The surface of Spore-associated protein A from Kitasatospora that this binder covers is a stretch of strands and their bordering loops, with several tyrosines, a tryptophan and a pair of acidic side chains. A 63-residue minibinder lies against it. All structures here are computed, and each effect comes from comparing predicted interfaces, with nothing measured.

The target sequence is: MVRSVDARHTPYVVAENTDTDRAVPSPTSYLQKGTTMRARKAISSLVITGLTTLGMAVAAPAAHAGGYGCVGSETSASPLTVPDRYGNVAGYIHEYFDGTDNCAVFVKSQYYGTPTYMELTLYNASGPGKPDNGTYSYYAGPVKVNGVGSCVQELIVEDYPGSSYDVNYWTPQHSCG

The starting binder is: QNSSSGSGSSEELKEIKMPIYKIIAAYKIAARRAKKEGSEEGKRIAEILEEIIKILEEIAEAL

Structure prediction before any mutation:
Amino acid sequence: MVRSVDARHTPYVVAENTDTDRAVPSPTSYLQKGTTMRARKAISSLVITGLTTLGMAVAAPAAHAGGYGCVGSETSASPLTVPDRYGNVAGYIHEYFDGTDNCAVFVKSQYYGTPTYMELTLYNASGPGKPDNGTYSYYAGPVKVNGVGSCVQELIVEDYPGSSYDVNYWTPQHSCG
Amino acid sequence: QNSSSGSGSSEELKEIKMPIYKIIAAYKIAARRAKKEGSEEGKRIAEILEEIIKILEEIAEAL
């Protein structure tokens, strides 16, 4: 939720996969970075459901394959091309599934590196997850919804500099289980 | 409830949930456009749309 440390104002390079690069024993510095992700990390590194380790696969493949703050394997629908209203490519949705949640980010192509107002919302059959709306230079997200047994789709909105609603696009329903 | 007819109101009601969320999204977009227009009339239109959105959100939550 709080994203100040994950500067969506920096180019996305695989500069640091913070989860894997550190294999570091102490996550104490997580709190200094002002993120709540430490709680998720601590939970996944311990016996989360203590009594039930029944091959939840919770730890293995999903956490290993993510990107952009998403965890899980990239879905077969990913990447999805997102057009602007002029017919040009505005950017791409990258989407991941961790066994429970679909997680998506929108990485822009137009005005890459320039702040633009962006909204990203992921929906399942029950409605929207928590959106990510703000002024970002490189990408919006991550956003998540429960994807088990449900199709998902994204709504992407972006205002180019000095303009409005240059991107206003619903992805087709996808990842339907 | 309706067992065999399966087309009972509760199943049909669930099917309208996502369409209602798409209307909500469209109205949120319209409200933001009305505000960006900058006139007092645009601000009033946005306020009305936001009230309608609240009602639609209540309906979606009930489904």
């Amino acid at each position: 939720m709080v994203r100040s440390v994950d500067a969506r104002h920096t180019p996305y390079v695989v500069a640091e996969n913070t989860d894997t690069d550190r294999a570091v024993p102490s996550p104490t510095s997580y709190l200094q970075k002002g993120t709540t992700m430490r709680a998720r990390k601590a939970i996944s590194s311990l016996v989360i459901t203590g009594l039930t380790t029944l091959g939840m696969a919770v730890a293995a493949p999903a956490a290993h394959a993510g990107g952009y703050g998403c965890v899980g394997s990239e879905t077969s629908a990913s990447p999805l091309t997102v057009p602007d209203r002029y017919g040009n490519v505005a950017g791409y949705i990258h989407e991941y599934f961790d066994g429970t949640d679909n997680c998506a980010v929108f990485v822009k192509s137009q005005y890459y590196g320039t702040p633009t107002y962006m909204e990203l919302t992921l929906y399942n059959a029950s409605g929207p997850g928590k959106p990510d709306n703000g002024t970002y230079s490189y990408y919006a997200g991550p956003v998540k919804v429960n994807g088990v047994g449900s199709c998902v789709q994204e709504l992407i909105v972006e205002d180019y500099p000095g303009s409005s609603y240059d991107v206003n696009y619903w992805t087709p329903q996808h990842s339907c289980g | 409830q309706n067992s065999s007819s399966g087309s009972g109101s509760s199943e049909e009601l669930k099917e309208i949930k996502m369409p209602i969320y798409k209307i909500i999204a469209a109205y949120k977009i319209a409200a933001r456009r009305a505000k960006k227009e900058g006139s007092e009339e645009g601000k009033r239109i946005a306020e009305i749309l936001e009230e309608i959105i609240k009602i639609l959100e209540e309906i979606a939550e009930a489904l």

The binder meets the target through its second helix, from Lys17 to Lys36. Each step makes one replacement in the current lead, which at first is this starting design.

The binder's Tyr21 rests against the target's Tyr123, Gly127 and Pro128. Would Tyr21Trp strengthen the grip? Yes, predicted binding strengthens, and the replacement is carried forward. Tryptophan keeps those contacts and adds a hydrogen bond to the backbone of target Ser126, although binder Arg32 loses its salt bridge to target Glu119. The broader ring and its NH donor may both help in this particular design.

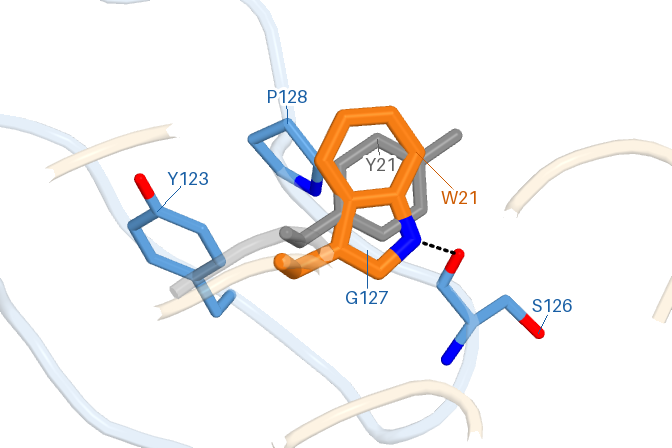
Tyr21Trp, with the old side chain gray, the new one orange, and target Tyr123, Ser126, Gly127 and Pro128 blue. Throughout, dashed lines are the polar contacts of just the one model drawn; only those that persist from model to model count as bonds in the text.

With the binder's Met18 lying against target Tyr123 and Trp170, how does Met18Phe look for binding? Poor; modelled binding deteriorates, so methionine stays. Phenylalanine touches target Gln153 and Trp170 but leaves Tyr123, and the binder shifts. A rigid ring probably fits less well than flexible methionine, despite contacts gained farther along the helix.

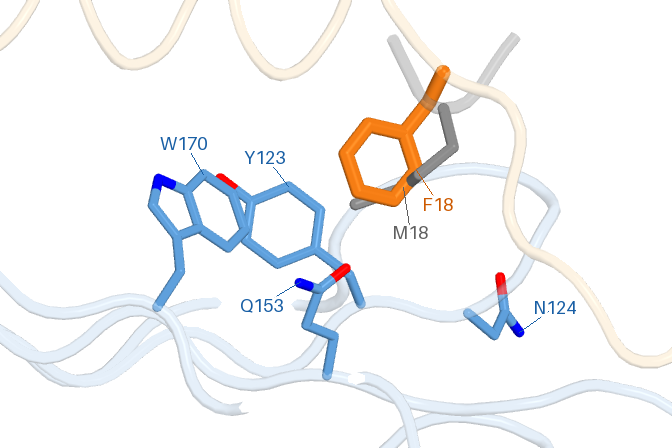
Met18Phe beside target Tyr123, Asn124, Gln153 and Trp170.

Asn2, in the binder's opening loop, has no lasting contact with the target. What's the verdict on Asn2Lys? Indifferent: no real change is predicted, and it is not kept. The lysine finds no partner either.

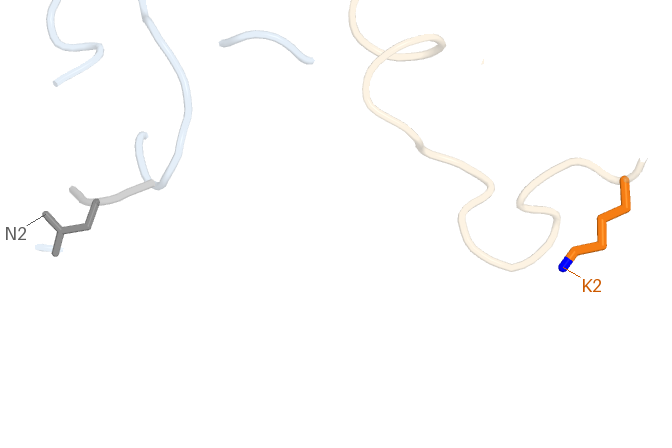
Asn2Lys, with no target residue close enough to draw.

The binder's Trp21 touches target Tyr123, Gly127 and Pro128 and bonds to the Ser126 backbone. What does Trp21Val do? It severely impairs predicted binding and is dropped. The binder can no longer be placed reliably, plausibly because valine is too short to cover the surface an aromatic ring reaches.

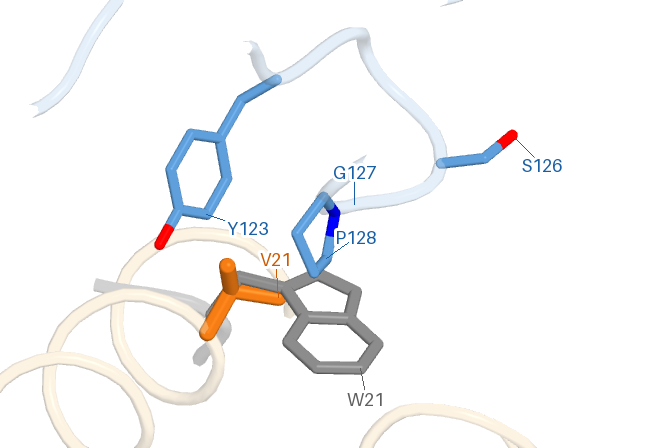
Trp21Val beside target Tyr123, Ser126, Gly127 and Pro128.

The binder's Ala25 just grazes target Tyr123, Leu155 and Trp170. Would Ala25Val tighten the grip? No, the computed grip is far weaker, and alanine stays. No dependable arrangement emerges, suggesting that the helix sits too close to the target here to admit a branched side chain.

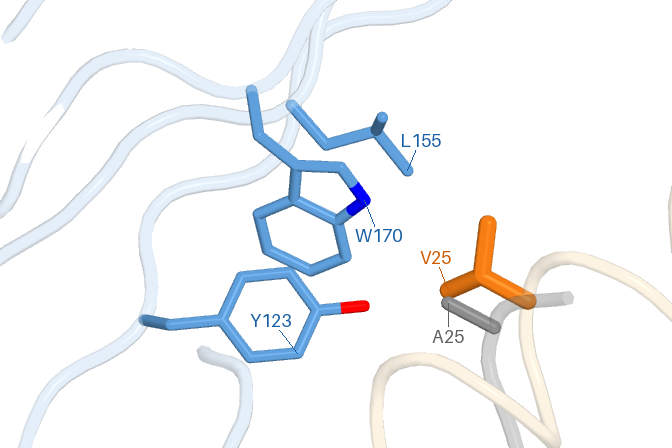
Ala25Val beside target Tyr123, Leu155 and Trp170.

The binder's Arg32 lies against target Tyr117 and Tyr165, hydrogen bonds to the latter and forms a salt bridge with Asp159. How does Arg32Phe look? Very poor; expected binding falls sharply, and arginine stays. The binder's placement becomes uncertain. Phenylalanine could meet the tyrosines, but it supplies neither charge nor a hydrogen bond, which likely accounts for the loss.

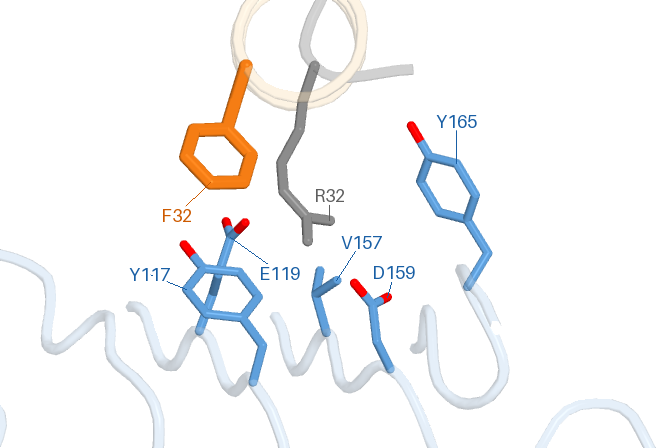
Arg32Phe beside target Tyr117, Glu119, Val157, Asp159 and Tyr165.

Ser4, in the binder's loop, has no stable partner on the target. What's the verdict on Ser4Asp? Indifferent: computed binding hardly moves, and serine remains. The added negative charge engages nothing consistently.

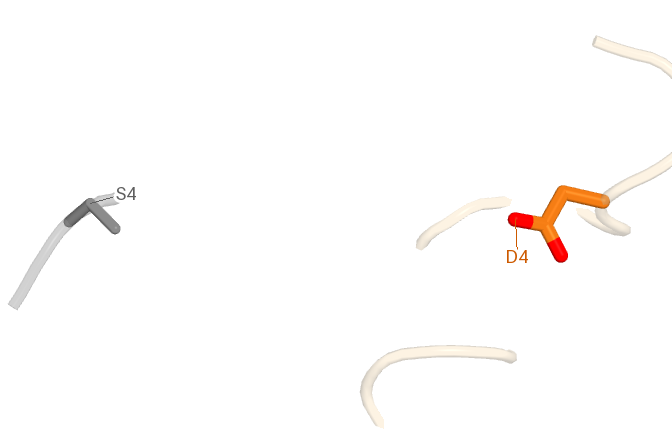
Ser4Asp, with no target residue within drawing range.

The binder's Lys36 forms a salt bridge with target Asp159 and a hydrogen bond with Ser164. What does Lys36Ile do? It enhances predicted binding and joins the current lead. Isoleucine only brushes target Asp159, Ser164 and Tyr165, but binder Arg32 regains its salt bridge to target Glu119. Binder Lys14 also meets target Ala125, while binder Lys17 leaves target Ser126. The benefit may be indirect, with Arg32 settling better between the acids once a neighboring positive charge is gone.

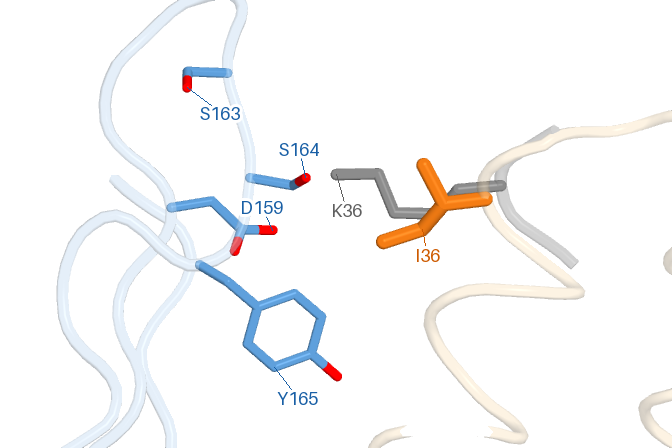
Lys36Ile beside target Asp159, Ser163, Ser164 and Tyr165.

The binder's Ser4 still makes no persistent contact. Would Ser4Gly strengthen the hold? No, modelled binding stays roughly where it was, and the replacement is set aside. Glycine makes none either, so extra flexibility here seems to matter little.

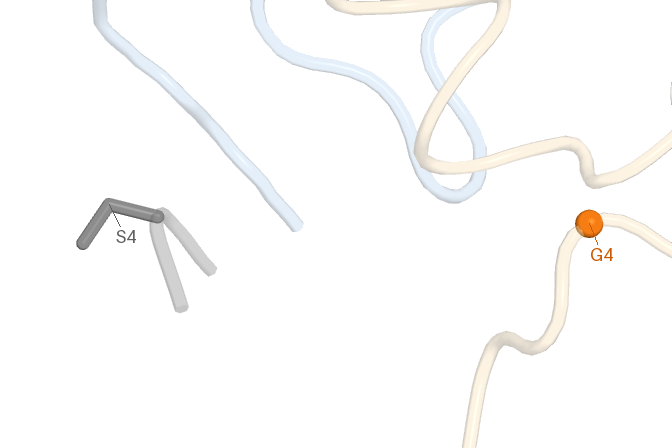
Ser4Gly, with no target residue near enough to show.

Next door, the binder's Ser3 is similarly unengaged. How does Ser3Ile look? Unremarkable, with predicted binding unchanged, so serine stays. The hydrophobic side chain finds no regular resting place on the target.

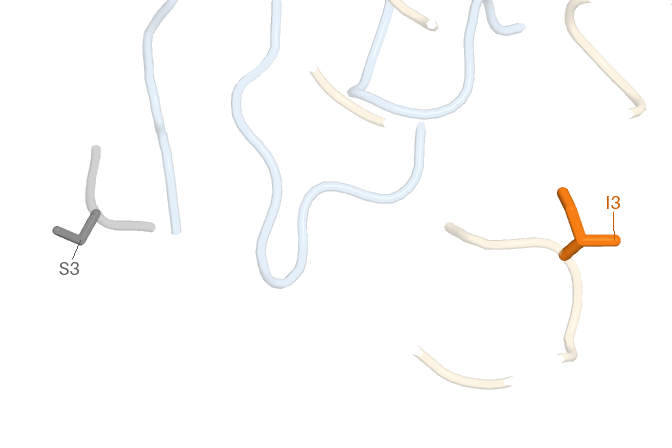
Ser3Ile, with no target residue close enough to appear.

The binder's Lys17 now lightly touches target Ala125. What's the verdict on Lys17Arg? Indifferent: no real change is expected, and lysine remains. Arginine leans on target Ser126, but binder Lys14 loses its contact with Ala125, and the two effects may cancel.

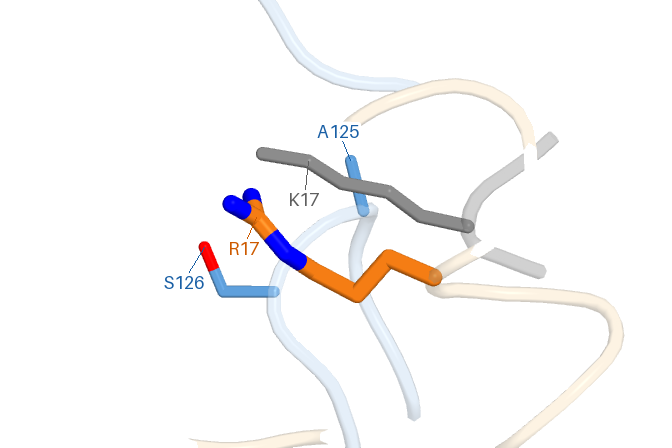
Lys17Arg beside target Ala125 and Ser126.

The binder's Arg32 now pairs with both Glu119 and Asp159 of the target while keeping its hold on Tyr117 and Tyr165. What does Arg32Gln do? It greatly impairs computed binding and is discarded. No reliable bound position is found. Glutamine can donate hydrogen bonds but is shorter and neutral, so polarity alone appears insufficient.

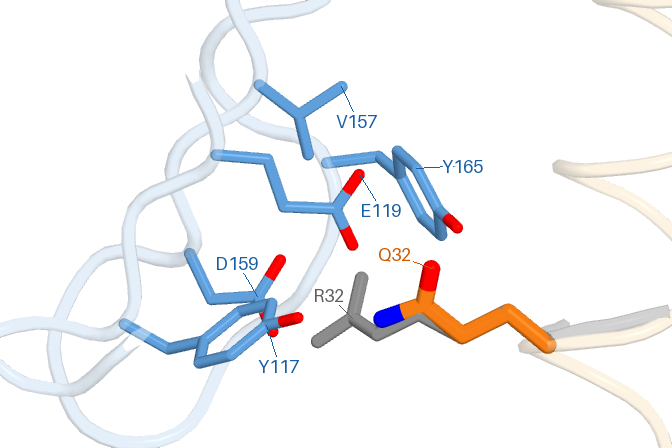
Arg32Gln, overlaid on the earlier pose, beside target Tyr117, Glu119, Val157, Asp159 and Tyr165.

Given the same arginine among those target acids and tyrosines, would Arg32Tyr strengthen the grip? No, the predicted grip is far weaker, and arginine stays. The binder again lacks a trustworthy placement. Even a ring with a hydrogen-bonding group seems unable to stand in for a long, positively charged side chain.

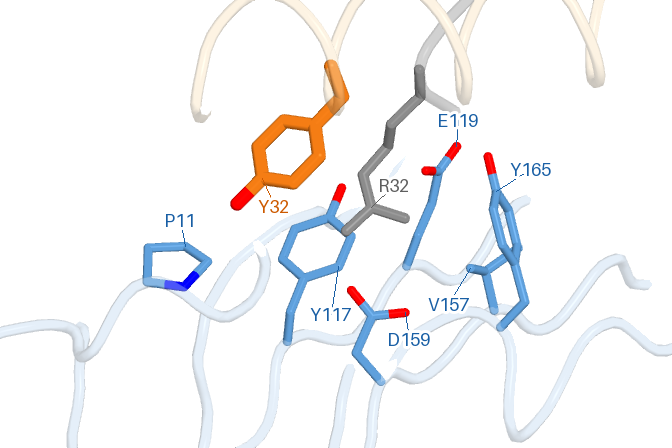
Arg32Tyr beside target Pro11, Tyr117, Glu119, Val157, Asp159 and Tyr165.

In the current lead, binder Asn2 skims target Cys176. How does Asn2Ser look? Unremarkable, with modelled binding about the same, and it is not adopted. Serine has no lasting contact, the binder shifts, and its Lys14 leaves target Ala125. Neither lost contact appears to contribute much.

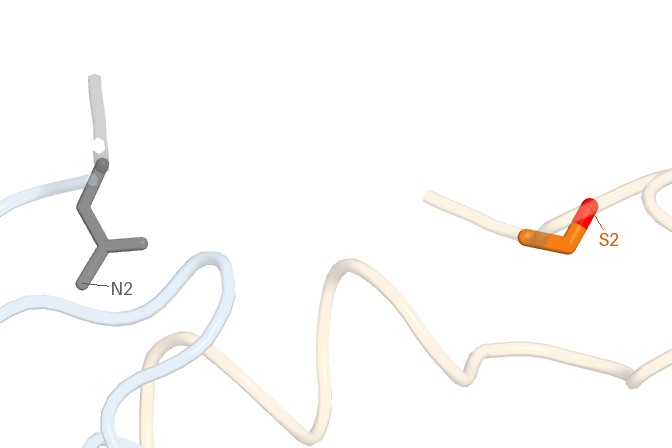
Asn2Ser, with no target residue near enough to draw.

The binder's Ile16, in the loop just before the second helix, has no consistent target contact. What's the verdict on Ile16Asn? Favorable: stronger binding is predicted, and it enters the current lead. Asparagine itself only grazes target Ala125, but binder Lys17 gains a backbone-to-backbone hydrogen bond with Ala125 and rests on target Ser126, while binder Lys14 lets go of Ala125. Asparagine often suits the start of a helix, and it may help position the neighboring backbone against the target's loop.

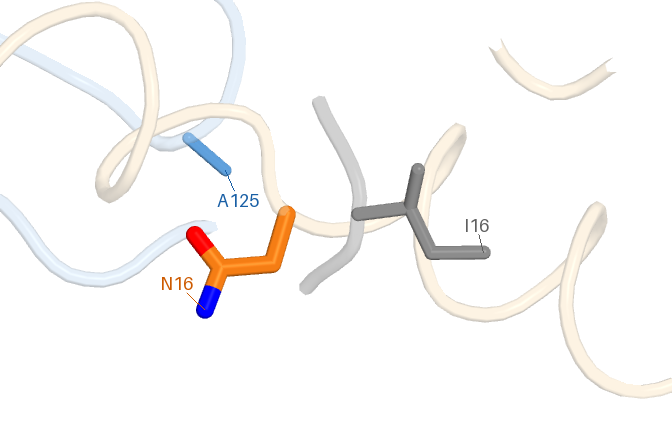
Ile16Asn beside target Ala125, with the old binder overlaid on the new pose.

The binder's Trp21 still meets target Tyr123, Gly127 and Pro128 and bonds to the Ser126 backbone. What does the reversal Trp21Tyr do? It leaves predicted binding essentially unchanged, and tryptophan stays. Tyrosine keeps the ring contacts and loses the hydrogen bond. The contacts at this position do not explain why tryptophan helps earlier but not now; perhaps the new backbone bond nearby makes its hydrogen bond dispensable.

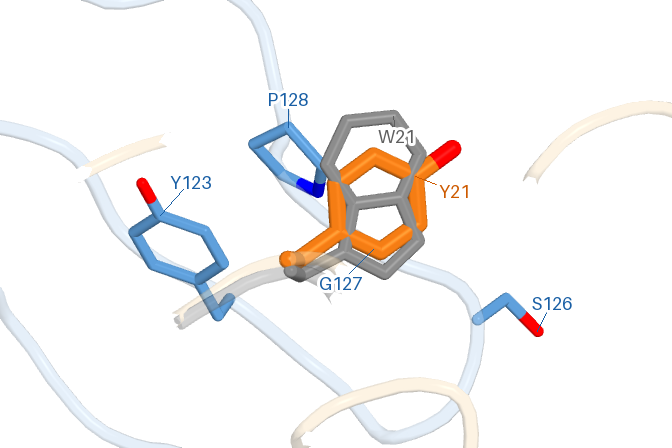
Trp21Tyr beside target Tyr123, Ser126, Gly127 and Pro128.

The best design overall carries Ile16Asn/Tyr21Trp/Lys36Ile. It is predicted to bind far better than the start, and its interface is modelled with confidence.

Its sequence is: QNSSSGSGSSEELKENKMPIWKIIAAYKIAARRAKIEGSEEGKRIAEILEEIIKILEEIAEAL

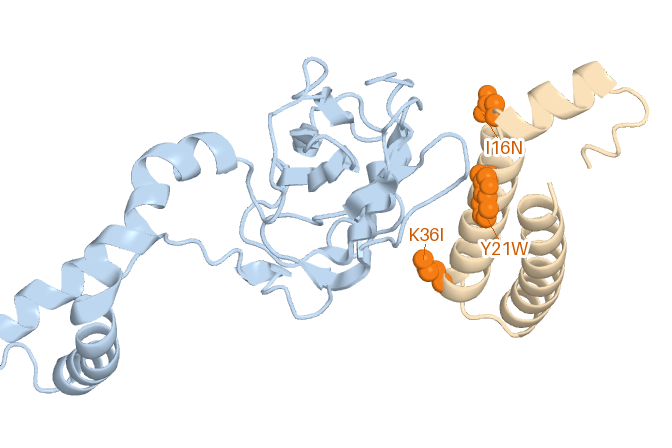
The whole final complex, with the target pale blue, the binder pale orange and the Ile16Asn/Tyr21Trp/Lys36Ile side chains as orange spheres.

Against this target, the predictions favor a helix anchored in two places. One anchor is an aromatic ring at binder position 21, lying on target Tyr123, Gly127 and Pro128; tryptophan works, and tyrosine does about as well in the final design. The other is arginine at position 32, pairing with target Glu119 and Asp159 while resting against Tyr117 and Tyr165. Beside target Trp170, the predictions prefer flexible methionine at binder position 18 and small alanine at 25. Binder Lys22 also touches Trp170, and binder Ile29 and Arg33 touch target Tyr165, though no step tests them.

At the edges, the predictions favor asparagine at binder position 16 and isoleucine at 36, both apparently acting through their neighbors, while the replacements tried at positions 2 to 4 and 17 make little difference. The choices they disfavor are phenylalanine at 18 and, much more strongly, valine at 21 or 25 and a neutral side chain in place of Arg32.